# Reshaping a minibinder against Sigma-70 region 4

The surface our binder covers on Sigma-70 region 4 from Eubacteriales is mostly helical. It offers a hydrophobic patch rich in phenylalanine, a short loop with accessible backbone, and a border of charged side chains. The binder, 64 residues long, meets it with its first and third helices.

Target sequence: MKREEVINLSEEWLKSVPDLKKRIRLIDVALKKDSYDKGMIEKLQHEKDKLNKKLSRIIKAIGTLEEENQKIICYRYFEGLTYKEIALRVHAGERTVYRRIQNKLLLQVGRIMFGFEDEFWRIFIED

Starting binder: SDPGDSPKIARMKRVARAYLRKLIKEFEEDDPEVFERFTRELREARTVEELLALVVRVIRQMLQ

Co-folded model of the target and the binder:
């Protein structure tokens, strides 16, 4: 699995956060209605648990970054800023911001989100 | 394990299988046939290229 594939998966996951939050809210609303049998309630809770685990992995991975880099990821994927707008906020060149996200941050976040251990990383990602 | 595998291929298979078992467990894939199919496909792979392609395909299926 090449670095580009990890970068692409990381970007897909980061972009999925609004949808994950929306789906969790819809499940919470459904559970409050108290109109489902026990089997359906268990299915809804199981799905909610899966979504929360994915969201938790994303949040944990972002939290491993230095504070400035956490802001950069949030600007790009949660606030929808362009590379130029981010560059202005962090007092850097646009190309520097792009390369940091594409060649460093998405790999760092992906490594944590997807649970890539050192030996797997060396064999399947770097080699 | 396949006795015809080079040491490199055998190591790659062990590492890939360990990762995929972890991934299936953590993303709550409940179908035991999924892991058994991956294990069979890993066993049958013979080259570095086949292993890389298999691992990428499986990871994308699990992480999408």
């Amino acid at each position: 699995m090449k670095r580009e594939e990890v970068i692409n998966l990381s970007e897909e996951w980061l972009k999925s956060v609004p949808d994950l939050k929306k789906r969790i809210r819809l499940i919470d609303v459904a559970l409050k209605k108290d109109s489902y049998d026990k089997g359906m309630i268990e299915k809804l809770q199981h799905e909610k648990d899966k979504l929360n685990k994915k969201l938790s992995r994303i949040i944990k991975a972002i939290g491993t970054l230095e504070e400035e880099n956490q802001k950069i990821i949030c600007y790009r994927y949660f606030e929808g800023l362009t590379y130029k707008e981010i560059a202005l906020r962090v007092h850097a060149g646009e190309r520097t911001v792009y390369r940091r996200i594409q060649n460093k941050l998405l790999l760092q976040v992906g490594r944590i989100m997807f649970g890539f251990e050192d030996e797997f990383w060396r064999i399947f990602i770097e080699d | 394990s396949d006795p015809g595998d080079s040491p490199k291929i055998a190591r790659m298979k062990r590492v890939a299988r360990a990762y995929l078992r972890k991934l299936i467990k953590e993303f709550e894939e409940d179908d035991p046939e999924v892991f058994e199919r991956f294990t069979r496909e890993l066993r049958e792979a013979r080259t570095v290229e086949e292993l890389l392609a298999l691992v990428v395909r499986v990871i994308r299926q699990m992480l999408q």

All structures and binding outcomes here are computed predictions, with no experiment behind them. Each variant is made from the best design so far, and a replacement is carried forward only if it improves predicted binding.

## 1. V15->I

Binder V15, in helix 1, rests against target E119, F120 and I123. Does V15->I cost us anything in predicted binding?

No cost; predicted binding holds, and we keep valine. Isoleucine still touches target E119 and F120 but no longer I123, so its extra carbon seems to buy nothing.

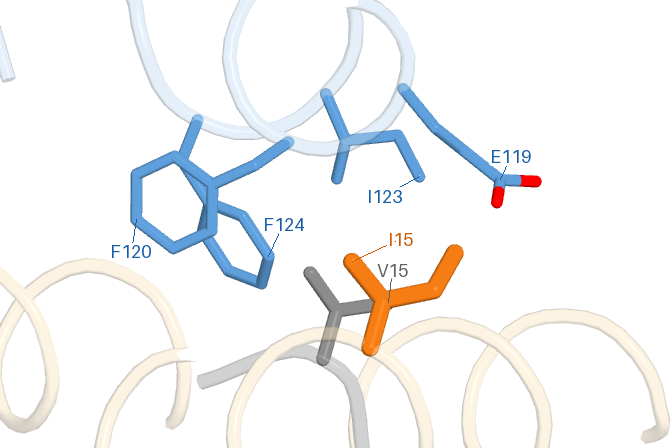
V15->I, with the old side chain in gray, the new one in orange, and target E119, F120, I123 and F124 in blue. Each close-up shows one of several predicted models, with close polar atoms joined by dashes; the text follows the consensus of the predictions, so the two can differ.

## 2. R11->F

Binder R11, in helix 1, forms a salt bridge with target E119 but sits near the positive target R122. True or false: would R11->F cost the binder some predicted binding?

False; binding is expected to be retained, and R11 stays. Phenylalanine lies against target E119 and I123. Hydrophobic contact and relief from repulsion may offset the lost salt bridge.

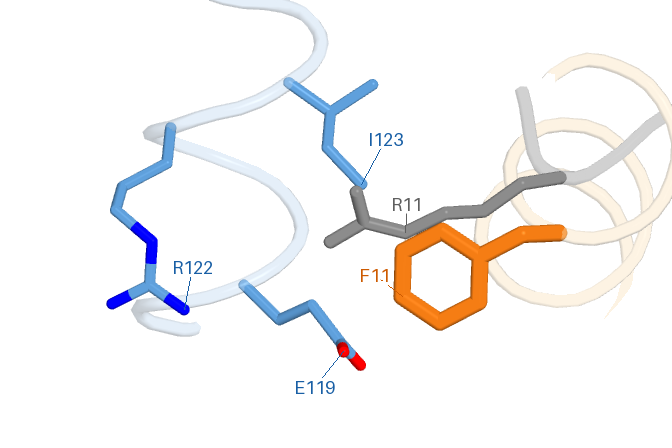
R11->F beside target E119, R122 and I123.

## 3. V15->W

Return to binder V15, nestled against target E119, F120 and I123. Does V15->W raise, lower or preserve predicted binding?

It lowers predicted binding, so valine stays. Tryptophan reaches target F116, F120 and F124, and the binder shifts. Binder K8 gains a salt bridge with target D127, while binder A16 loses target F124, among other changes. The large ring probably cannot fit without displacing the helix.

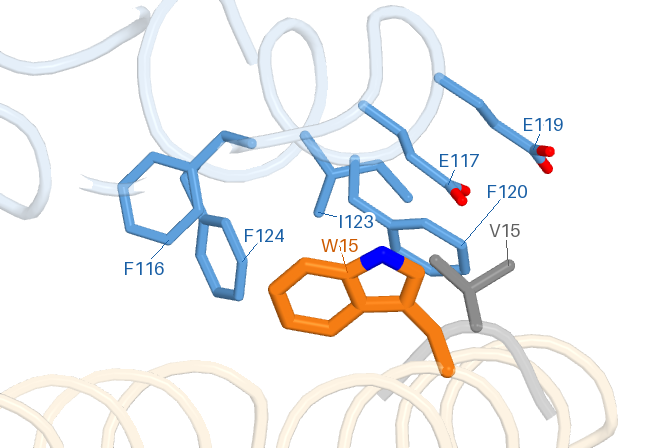
V15->W among target F116, E119, F120, I123 and F124.

## 4. L52->A

Binder L52, in helix 3, leans on target F124. After L52->A, how well is this binder expected to bind?

Better than before, by prediction, making this the best design so far. Alanine touches target M1 instead. Other contacts rearrange: binder V55 picks up target M1 as binder V56 and I59 release it, and binder Y19 gains target F114. Removing bulk may let the helices settle more comfortably.

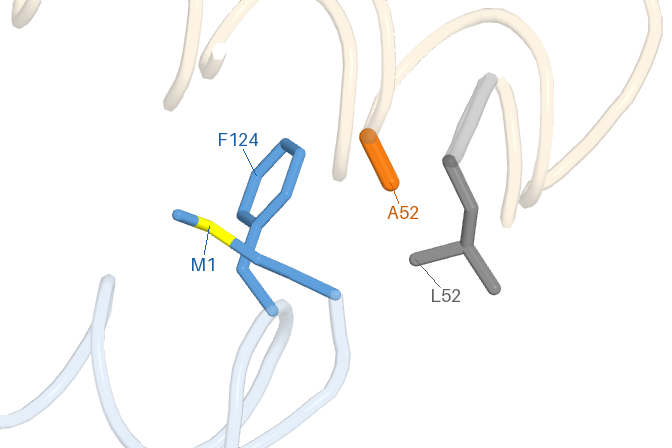
L52->A with target M1 and F124.

## 5. F27->Y

With A52 in place, consider binder F27 in helix 1, which touches target W13, K54 and R57. Might the F27->Y variant be expected to bind more poorly?

No; predicted binding is similar, and F27 stays. Tyrosine keeps those contacts and adds hydrogen bonds to target R57 and the backbone of target M113. These may only repay the cost of taking its hydroxyl out of water.

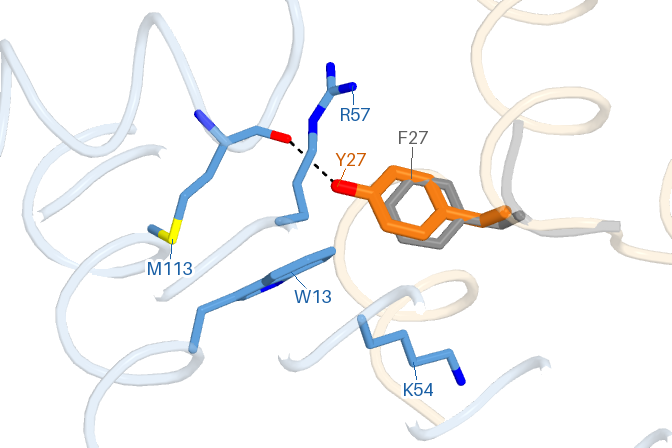
F27->Y with target W13, K54, R57 and M113.

## 6. M62->V

Binder M62, in helix 3, touches target W13, and its backbone hydrogen-bonds to target K54. Is the modelled interaction likely to be reinforced by M62->V?

No, it is predicted to stay about as is, so we keep methionine. Valine only grazes target K50, and binder F27 and I59 also lose target W13. The contacts do not explain why these losses are tolerated.

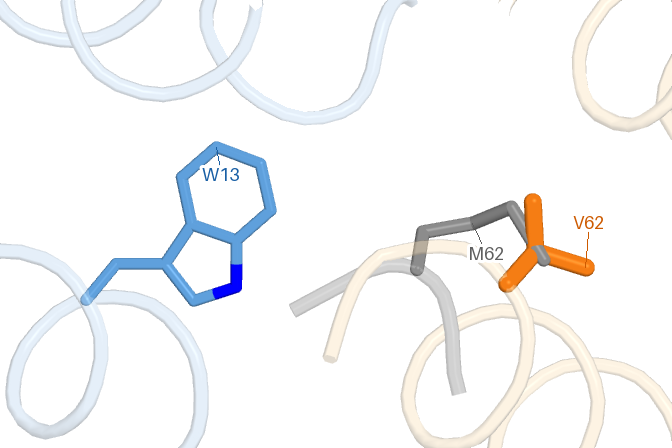
M62->V near target W13.

## 7. R11->K

Binder R11 now touches target I123, while still pairing with target E119 near R122. Does R11->K cost us anything in predicted binding?

No, binding is predicted to hold, and arginine remains. Lysine keeps only the contact with target I123. Together with the phenylalanine variant, this suggests that the salt bridge brings little net benefit.

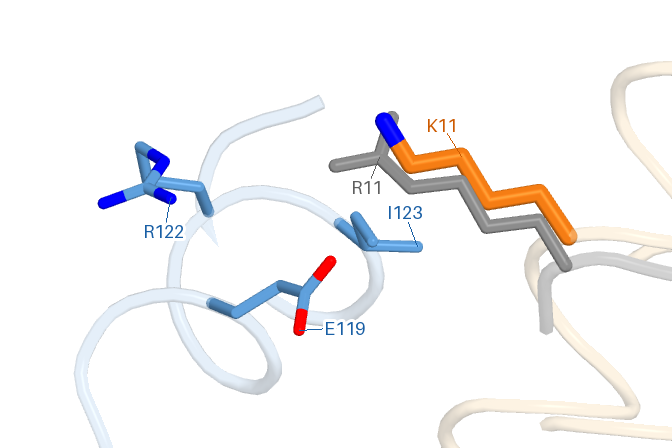
R11->K beside target E119, R122 and I123.

## 8. Y19->F

Binder Y19, in helix 1, sits among target F114, F116 and F120 and hydrogen-bonds to the F114 backbone. True or false: would Y19->F sacrifice some predicted binding?

False; computed binding is retained, and the design is left unchanged. Phenylalanine keeps target F116 and F120 but loses F114 altogether, so that particular hydrogen bond appears dispensable.

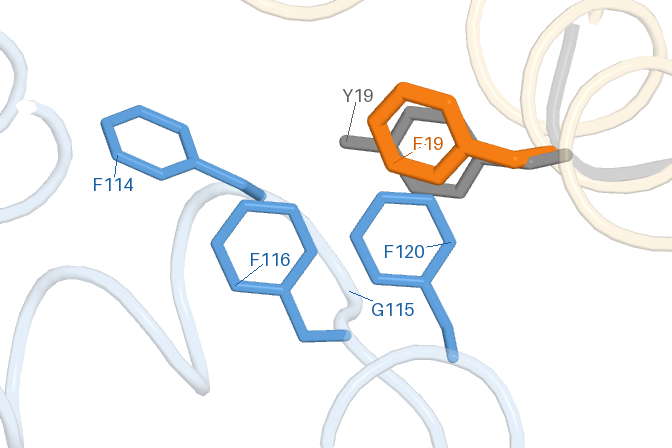
Y19->F with target F114, G115, F116 and F120.

## 9. V55->L

Binder V55, in helix 3, contacts target M1, F120 and F124. Does V55->L raise, lower or preserve predicted binding?

It preserves predicted binding, and valine stays. Leucine has the same partners, and binder V56 regains target M1. Either branched hydrophobic side chain seems to cover this patch adequately.

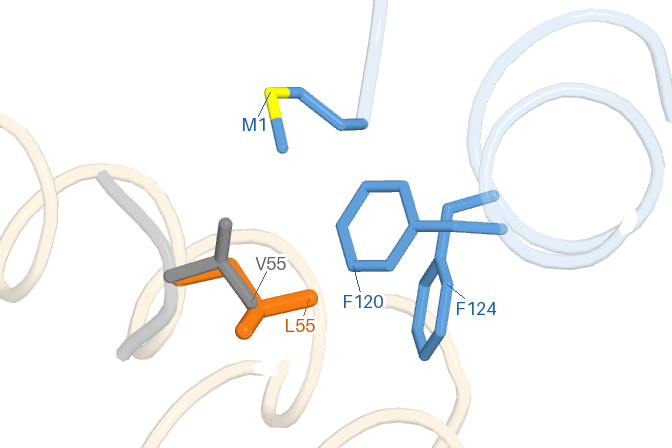
V55->L against target M1, F120 and F124.

## 10. M12->F

Binder M12, in helix 1, lies across target I123 and F124. After M12->F, how well is the binder expected to bind?

The prediction is about as well as before, so the replacement is set aside. Phenylalanine keeps both partners, while target F124 gains binder L51 and loses binder V55. The ring seems to redistribute packing without improving it.

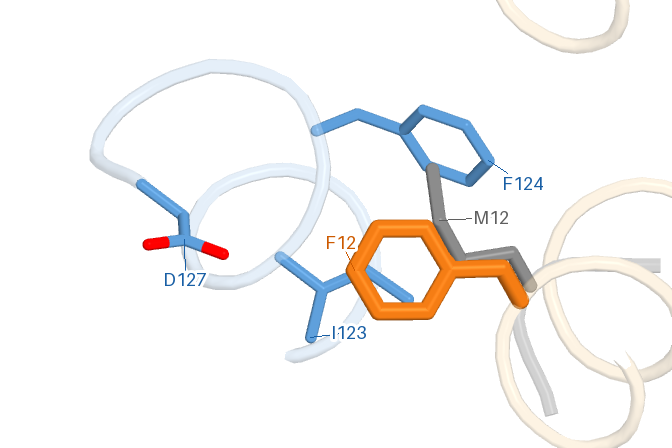
M12->F near target I123, F124 and D127.

## 11. K22->Q

Binder K22, in helix 1, forms a salt bridge with target E117. Might K22->Q be expected to weaken binding?

No; modelled binding is similar, and lysine remains. Glutamine merely brushes target G115 and E117. Perhaps water competes well enough for the charges that their pairing adds little.

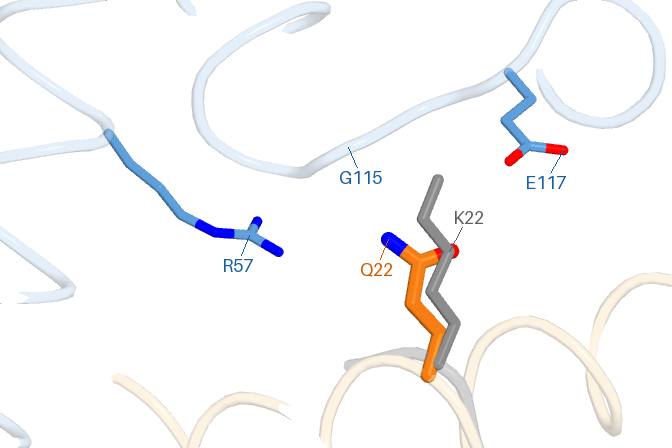
K22->Q with target R57, G115 and E117.

## 12. M12->W

Back at binder M12, the partners are still target I123 and F124. Is M12->W likely to reinforce the predicted interaction?

No, it is expected to remain much the same, and we pass over it. Tryptophan touches only target I123. Binder V48 and L51 reach target F124 as binder V55 loses it, in what looks like another even trade.

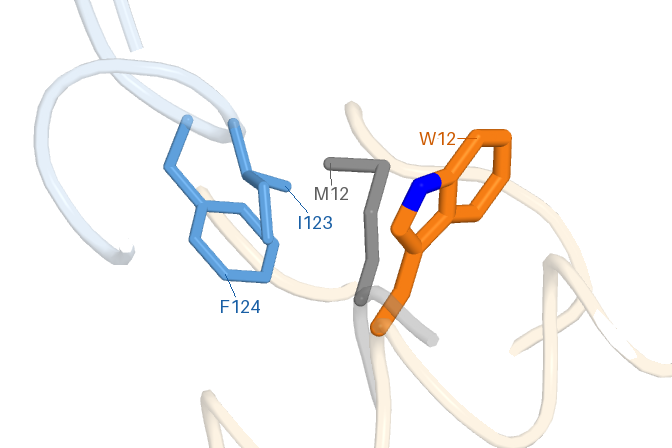
M12->W beside target I123 and F124.

## 13. Q64->D

Binder Q64, at the chain's end, hydrogen-bonds through its backbone to target K54. Does Q64->D cost us any predicted binding?

No cost is predicted, and glutamine stays. Aspartate finds no lasting partner despite its negative charge. Chain ends are often mobile, which may make this contact easy to spare.

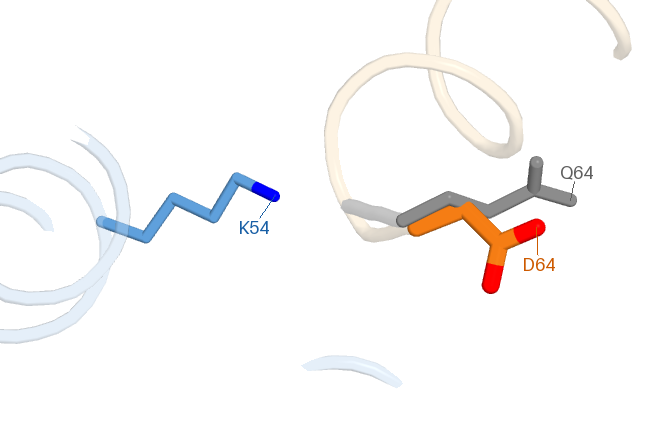
Q64->D near target K54.

## 14. M62->E

Binder M62 still meets target W13 with its side chain and target K54 with its backbone. True or false: would M62->E give up some predicted binding?

False; binding is expected to hold, and methionine stays. Glutamate only skims target K50, without a salt bridge. Binder E26 and F27 gain contacts with target K53, possibly offsetting losses around target W13.

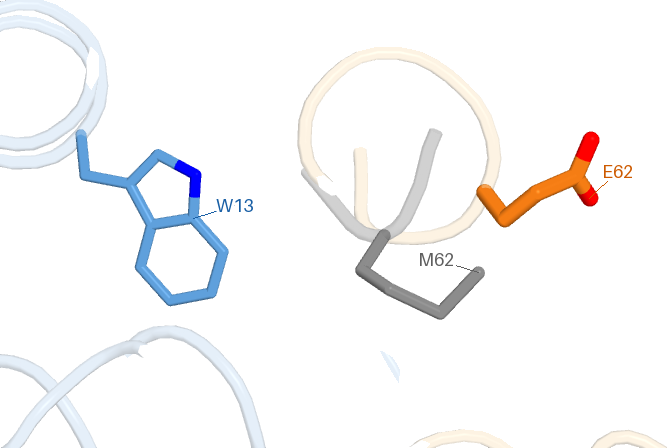
M62->E near target W13.

## 15. M12->E

Consider again binder M12, against the hydrophobic target I123 and F124. Does M12->E raise, lower or preserve predicted binding?

It raises predicted binding, so binder E12 joins A52 in the best design so far. Glutamate touches only target I123, which does not explain the gain. Farther along the helix, binder D30 now meets target H46 and K50 and forms a salt bridge with target K53, while binder V15, Y19 and F27 lose some aromatic contacts. The benefit may come from this distant adjustment.

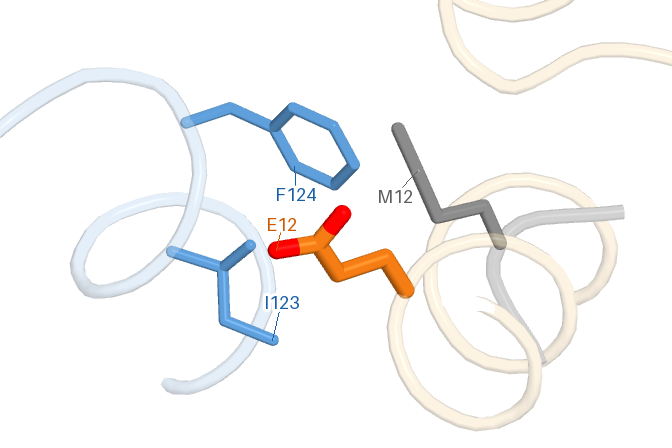
M12->E beside target I123 and F124.

## 16. S6->T

Binder S6 lies in a loop and has no consistent contact with the target. After S6->T, what binding should we expect?

Predicted binding is about as before, and serine stays. Threonine also finds no regular partner, although binder I59 gains target F116. The position is probably too remote for so small a change to matter.

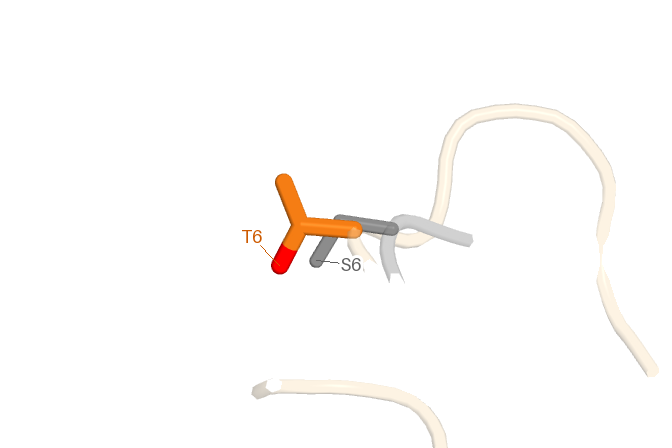
S6->T, with no target residue close enough to be drawn.

## 17. Y19->Q

Binder Y19 now rests against target F116 and F120 and hydrogen-bonds to the backbone of target F114. Might the Y19->Q variant be expected to bind more poorly?

No; it is predicted to bind better, and we keep it. Glutamine retains target F116 and F120 while hydrogen-bonding to the backbone of target G115 and E117. Binder K22 also settles against target E117, and binder I59 against target F116. Since phenylalanine made little difference here, the gain plausibly comes from a flexible amide that suits the loop's backbone better than either ring.

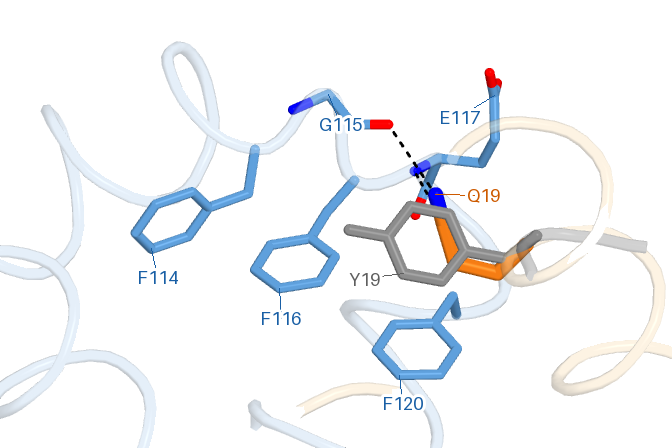
Y19->Q with target F114, G115, F116, E117 and F120.

## What this target wants

The best design overall is M12->E/Y19->Q/L52->A. Its interface is modelled with confidence, and it is predicted to bind far better than the start.

Final binder: SDPGDSPKIAREKRVARAQLRKLIKEFEEDDPEVFERFTRELREARTVEELAALVVRVIRQMLQ

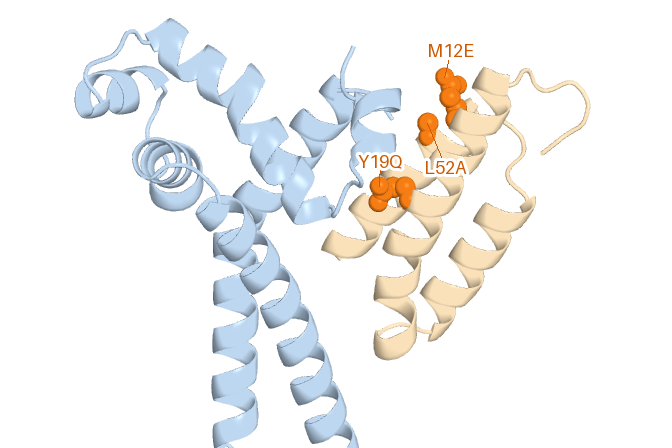
The final complex, with the target in pale blue, the binder in pale orange, and the M12->E/Y19->Q/L52->A side chains as orange spheres.

The predictions favor a hydrophobic core of modest side chains. Binder V15, A16, V48 and V55 cover the patch formed by target F120, I123 and F124. Binder A52 and V56 meet target M1, and binder I59 and L63 gather around target W13. Alanine is favored over leucine at binder position 52, and an amide that reaches the target backbone is favored at 19. Glutamate does best among the residues tried at binder position 12, perhaps indirectly.

Around that core, binder E26, D30 and D31 pair with target R57, K53 and K50, respectively, though no variant tests them directly. The salt bridges from binder R11 and K22 appear individually dispensable, and binder positions 62 and 64 tolerate the changes tried.

The replacement to avoid is tryptophan at binder position 15, where the predictions favor valine or isoleucine. Extra size at binder positions 12, 27 and 55 brings no predicted gain.